Student: How does a binder cover a surface where acidic and basic side chains crowd around exposed hydrophobic ones? That is the problem this polymerase nucleotidyl transferase domain-containing protein poses for an 88-residue minibinder.

Target: MAAPVKNLTKDALSKVVTKIVEHFQPEKIILFGSHAWGEPTTYSDVDILVVMDVEGSLIRKEAEISRIARPKLVPMDIIVRTPEQIHYRLKIGDPFIQRIIREGEVLYERRVKEWVAKAEGDY

Starting binder: MEYTIETEFLEGLVLLVTVDADKPIKLSRPIKMFDEETGFWIQLKKDDDNPHRLYVIVYPDPDDDDEESRKEAKKVALKVIEKFMKSQ

Predicted complex (target, then binder):
């Protein structure tokens, strides 16, 4: 049923974001793919980019986040990139990363006290 | 194509298989698969930097933590790897 599926998907997505933030404190979480750019169906994947610092294996971190945050029976693709990797990929014109950053839906972004930094220095 | 594999169970019965091949692996996008027999979700993706390396990740039901599920995850992963590597 369309309405219950929509509510469940939004509720499930909110729970995913909350779990990721609580356990991993990422810099940013961005929804991309069919749920961001098209009309999702019951079988559509939920595609999420998690931007965070990682010391070590990205693939193990992706699996760790997926285990903790992925709802049961929801097809979900969670990818992790460091801020430095995002910057580099944008610089070289990676069309996949460009589209996610420019057209994705930001689900979470860590607040930065920008006014404090500007008052204290040249940032 | 010749390859080796290394398996590792992560938390929650997630199986990570690292495949190292003697030739570059052809995979333009990650593959997400559902194995109807077991109900396991499977993901195939290339390493970001090493074109000879493939990851196969099997996500079983996170509520199941038993020896049979671990054996099934390994069987599913090996079957998927064999089929995928034949296509290379």
């Amino acid at each position: 049923m369309a309405a219950p599926v929509k509510n469940l998907t939004k509720d499930a997505l909110s729970k995913v974001v909350t779990k990721i933030v609580e356990h991993f404190q990422p810099e940013k979480i961005i929804l991309f793919g069919s749920h961001a750019w098209g009309e999702p169906t019951t079988y559509s994947d939920v595609d999420i980019l998690v931007v965070m610092d990682v010391e070590g294996s990205l693939i193990r971190k992706e699996a760790e986040i997926s285990r903790i945050a992925r709802p049961k029976l929801v097809p979900m693709d969670i990818i992790v990139r460091t801020p430095e990797q995002i910057h580099y990929r944008l610089k070289i014109g990676d069309p996949f990363i460009q589209r996610i950053i420019r057209e994705g839906e930001v689900l979470y972004e860590r607040r930065v006290k920008e006014w404090v930094a500007k008052a204290e220095g040249d940032y | 194509m010749e390859y080796t594999i290394e398996t590792e169970f992560l938390e929650g019965l997630v199986l990570l298989v690292t495949v190292d091949a003697d030739k570059p692996i052809k995979l333009s996008r990650p593959i997400k698969m559902f194995d109807e027999e077991t109900g396991f979700w499977i993901q195939l993706k290339k390493d970001d930097d090493n074109p000879h390396r493939l990851y196969v990740i099997v996500y079983p039901d996170p509520d199941d933590d038993d020896e049979e599920s671990r054996k099934e995850a390994k069987k599913v992963a090996l079957k998927v790897i064999e089929k995928f590597m034949k296509s290379q």

Tutor: Every structure and binding effect we discuss is computed, not measured. I flag target residues as such; all others are the binder's. Mutations come in pairs, so individual contributions remain uncertain.

Student: Does D48P/I57L hold the target more tightly?

Tutor: Seemingly yes, by prediction, and it becomes the parent sequence. Loop residue 48 trades a salt bridge with target R81 for packing there and a backbone hydrogen bond to target R89. L57 only grazes target I59, while K45 gains bonds to target D77 and I78.

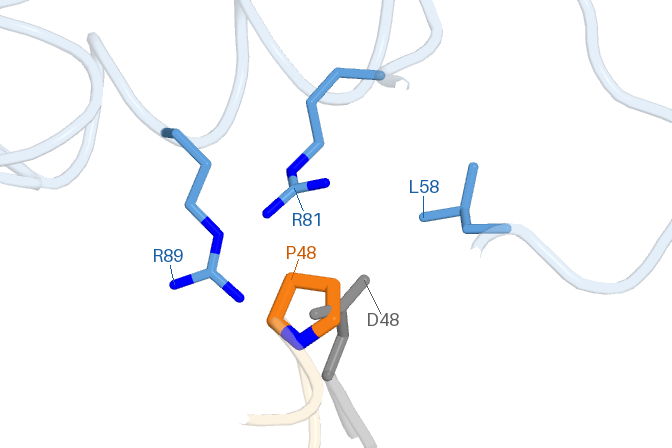
D48P, old side chain gray and new orange, with target L58, R81 and R89 in blue. Each close-up shows one of several predicted models, with close polar atoms joined by dashes; the text goes by what most predictions agree on, which may be fewer bonds.

Student: Is L13S/V14F expected to bind less well than that parent?

Tutor: Yes, much weaker binding is expected. In strand 2, position 13 loses its backbone hydrogen bond to target R67, while F14 reaches target A63 as well as R67. The ring may be too bulky there.

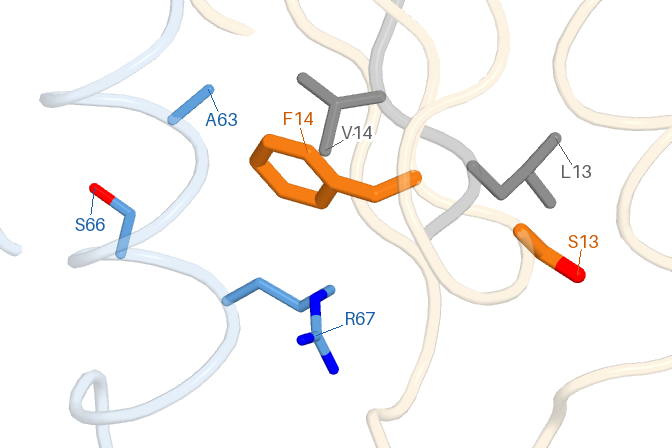
L13S/V14F with target A63, S66 and R67.

Student: What is the effect of E8W/P60W?

Tutor: Negative, as modelled. W8 in strand 1 lies against target R60 but cannot replace glutamate's salt bridge, and loop residue 60 loses its backbone bond to target R67.

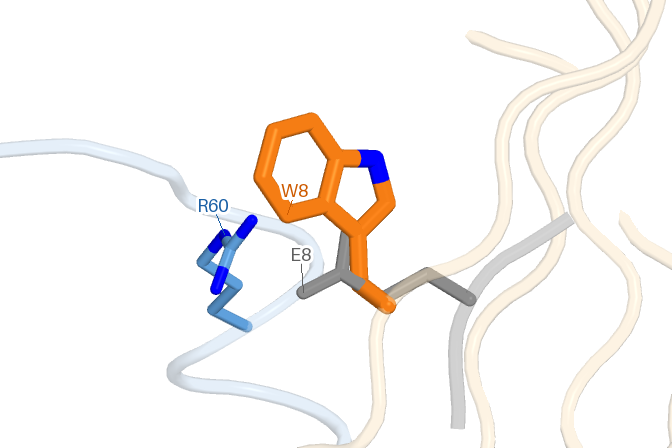
E8W beside target R60.

Student: Does P48G/P60A tighten the grip?

Tutor: Seemingly not; the predicted grip stays similar, so the parent stands. G48 leaves target R81 but keeps the backbone bond to target R89, and A60 releases target R67. Neither proline appears essential.

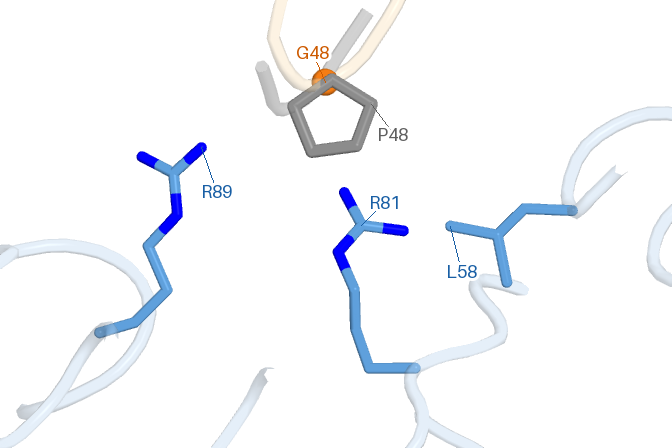
P48G with target L58, R81 and R89.

Student: Is weaker binding predicted for L16Y/M33Y?

Tutor: Yes, that is the prediction. Y16 in strand 2 meets target I59 and R60 as leucine does, and position 33 makes no lasting contact either way. P48 slips off target R81, but the contacts offer no clear explanation.

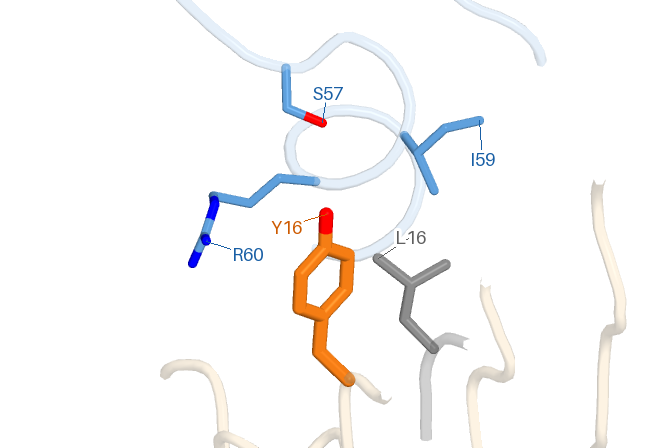
L16Y with target S57, I59 and R60.

Student: What is the effect of L13I/D63H?

Tutor: Neutral, as computed. Position 13 loses its backbone bond to target R67, and loop positions 61 and 63 lose their salt bridges to target K72, suggesting these links are dispensable.

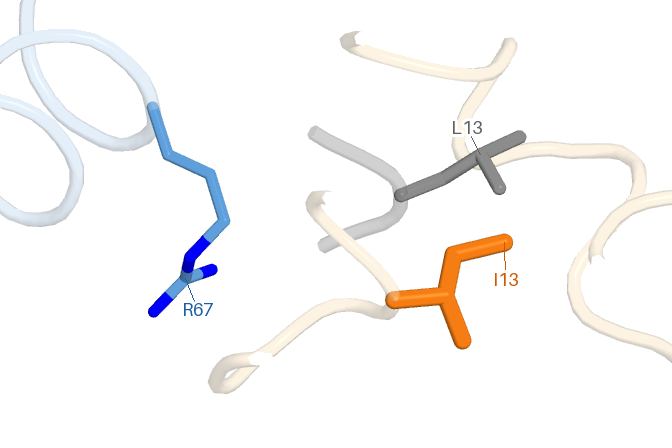
L13I beside target R67.

Student: Does L10A/D61E hold on more tightly?

Tutor: Seemingly not; its modelled grip loosens greatly. Shortening L10 in strand 1 removes its contact with target R60, and L16 loses that contact too. E61 merely brushes target K72. Since other candidates tolerate losing that bridge, the missing packing is the likelier cause.

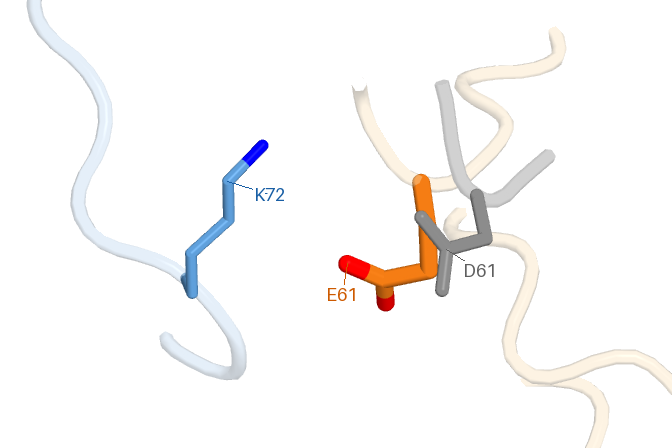
D61E beside target K72.

Student: Is L10I/K32Q expected to bind less well?

Tutor: No, better binding is expected, and this becomes the parent sequence. I10 still rests against target R60. In strand 3, position 32 exchanges salt bridges with target D45 and D47 for hydrogen bonds to target D45 and the M76 backbone. An amide, both donor and acceptor, may suit that strand edge.

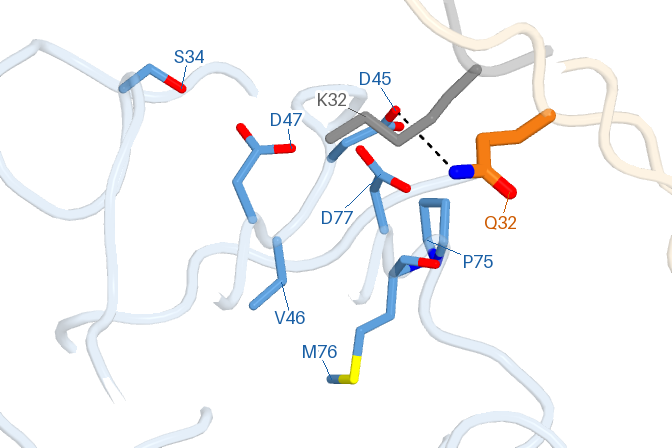
K32Q with target D45, D47, P75, M76 and D77.

Student: What does V14A/R29N do to binding?

Tutor: The predicted effect is negative. A14 no longer reaches target R67, and neutral N29 forfeits its loop's salt bridges to target D45 and D47. Either loss could matter.

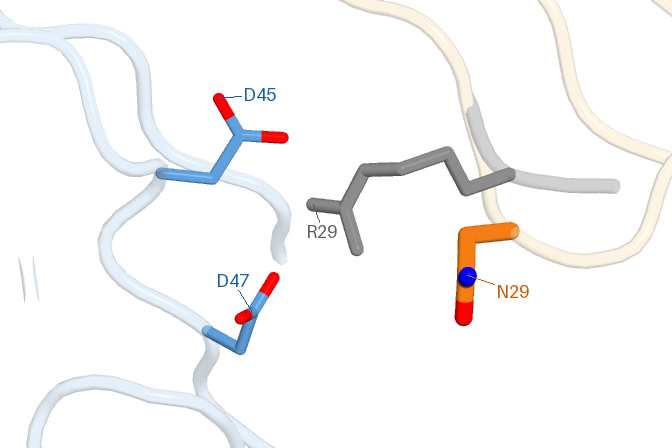
R29N with target D45 and D47.

Student: Does Q43K/P48D grip more firmly?

Tutor: Seemingly not; the computed grip is far looser. K43 in strand 4 replaces a hydrogen bond to target D77 with salt bridges to target E62 and D77, but K45 loses its own bridge to the latter, so the lysines may compete. D48 scarcely reaches target R81.

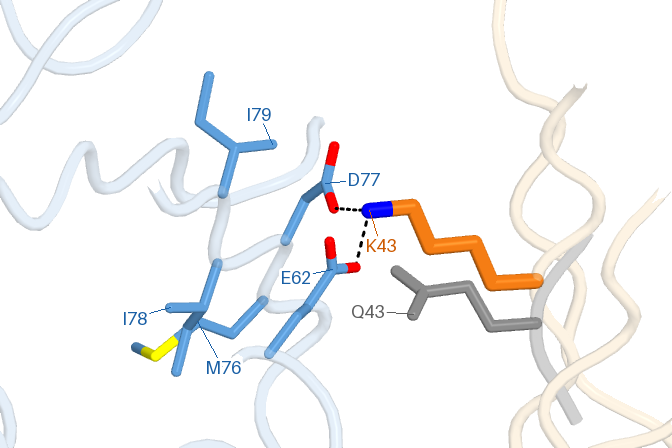
Q43K with target E62, M76 and D77.

Student: Is weaker binding expected from E11K/V14I?

Tutor: No, comparable binding is predicted, and the parent stays. Loop residue 11 no longer sets a like charge beside target E64, and I14 touches target A63 as well as R67. Both look helpful, yet together bring no clear gain.

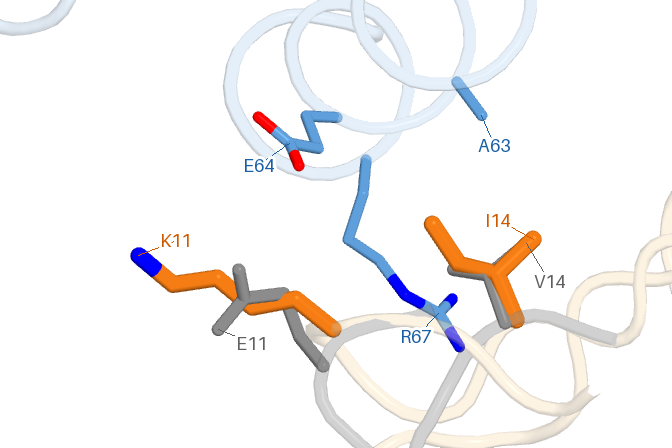
E11K/V14I with target A63, E64 and R67.

Student: What is the verdict on D49N/Y55E?

Tutor: Strongly negative, by prediction, and the binder shifts position. Loop residue 49 loses its salt bridge to target R89. E55 in strand 5 still meets target I59, but a carboxylate probably suits that hydrophobic side chain less than a ring does.

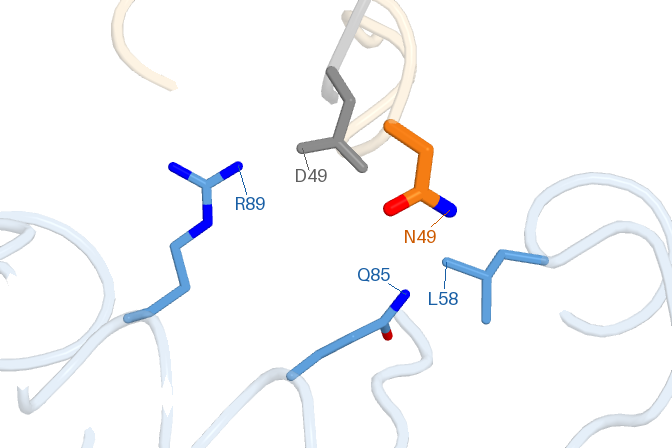
D49N with target L58, Q85 and R89.

Student: Does E8Y/L13E hold the target more tightly?

Tutor: Seemingly not; the modelled grip is similar, leaving the parent in place. Y8 trades a salt bridge with target R60 for packing, while E13 adds a bridge to target R67. The changes may offset each other.

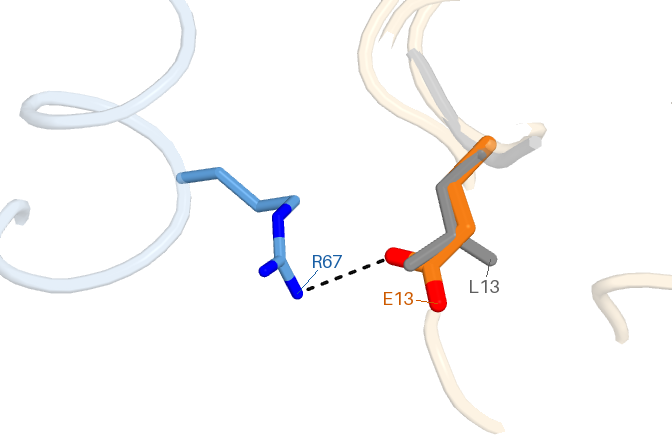
L13E beside target R67.

Student: Is E11Y/Y59Q expected to bind less well?

Tutor: Yes, weaker binding is predicted. Y11 gains a hydrogen bond to target R60's backbone and leans on target E64 and R67. However, Q59 in strand 5 abandons tyrosine's coverage of target A63, S66 and R67, which may outweigh those gains.

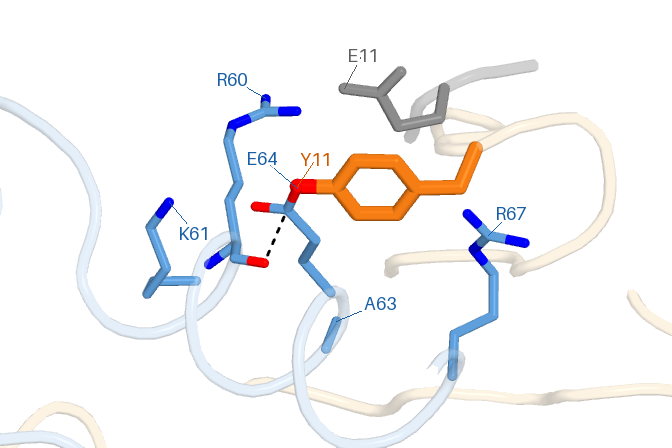
E11Y with target R60, E64 and R67.

Student: And the effect of D49E/Y59L?

Tutor: Negative, as computed. E49 preserves the bridge to target R89, but L59 keeps only target S66 from the tyrosine's patch. Both replacements at 59 thus hint that a broad ring matters.

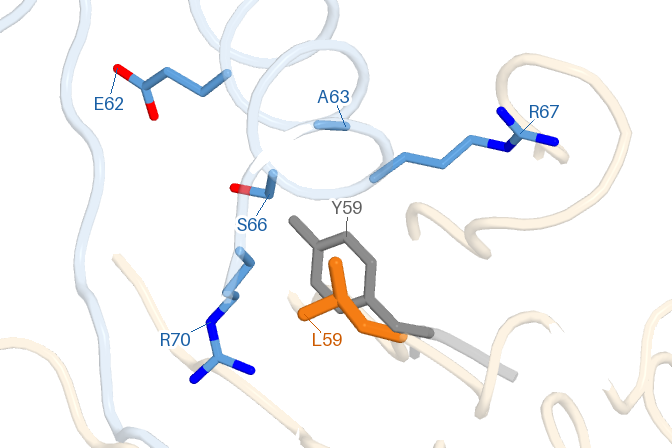
Y59L with target A63, S66 and R67.

Student: Does K45W/D49E tighten the hold?

Tutor: Seemingly not; predicted binding is far weaker, with no reliable bound arrangement to inspect. In the parent, K45 in strand 4 bonds to target E62, D77 and the I78 backbone. Bulky, uncharged tryptophan presumably cannot fill that role.

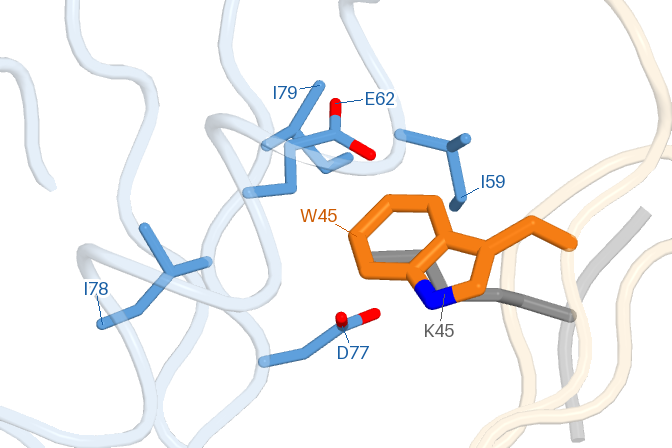
K45W with target E62, D77 and I78.

Student: Is R29K/Q43N predicted to bind less well?

Tutor: Yes, weaker binding is expected. K29 keeps the charge but loses the bridges to target D45 and D47, while the shorter N43 loses its hydrogen bond to target D77. Reach and geometry seem to count even in conservative swaps.

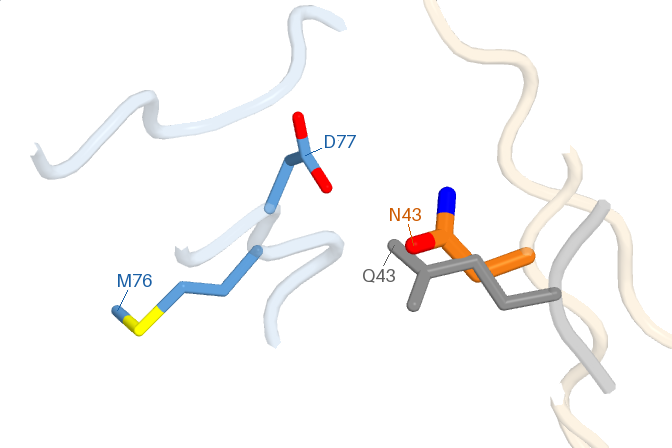
Q43N with target M76 and D77.

Student: What is the effect of I10L/W41Y?

Tutor: Positive, by prediction, so it becomes the parent sequence. Y41 in strand 4 keeps tryptophan's contact with target R70, adds target P75 and hydrogen-bonds to target M76's backbone, plausibly through its hydroxyl. L10 stays against target R60, where L16 rejoins it.

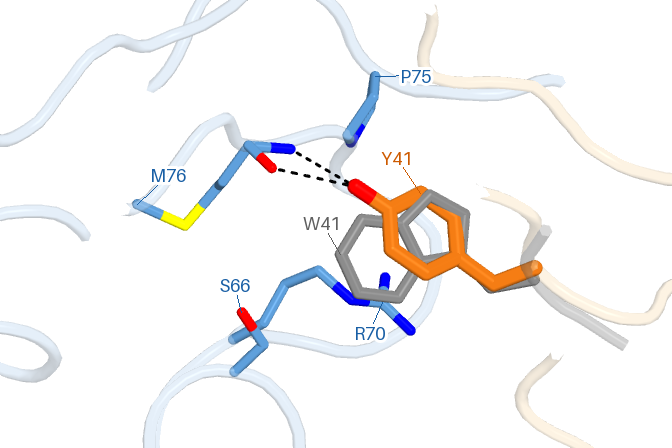
W41Y with target R70, P75 and M76.

Student: Which candidate ranks best overall?

Tutor: That one, carrying K32Q/W41Y/D48P/I57L relative to the start. It is predicted to bind far better than the starting binder, with a confidently modelled interface.

Its sequence: MEYTIETEFLEGLVLLVTVDADKPIKLSRPIQMFDEETGFYIQLKKDPDNPHRLYVLVYPDPDDDDEESRKEAKKVALKVIEKFMKSQ

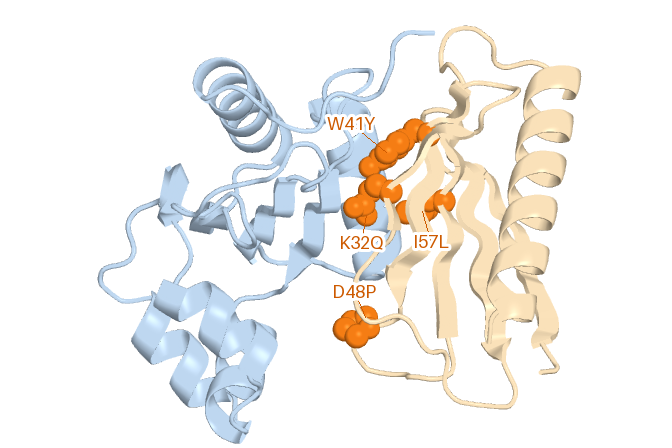
The final complex, target pale blue and binder pale orange, with side chains that differ from the start as orange spheres.

Student: So what does this target want from a binder?

Tutor: Along the target helix bearing I59, R60 and R67, the predictions favor medium aliphatic side chains at binder positions 10, 14, 16 and 57, tyrosines at 55 and 59, and glutamate at 8. Around target M76, they favor neutral hydrogen-bonding groups with enough reach: Q32, Y41 and Q43. They also favor K45 between target E62 and D77, an acid at 49 facing target R89, and proline or glycine at 48. Arginine seems preferable at 29, though its bridges are not among the final contacts.

They disfavor candidates with alanine at 10 or 14, aromatics at 14, 16 or 45, lysine at 43, glutamate at 55, or no ring at 59, although each of those judgments rests on paired mutations.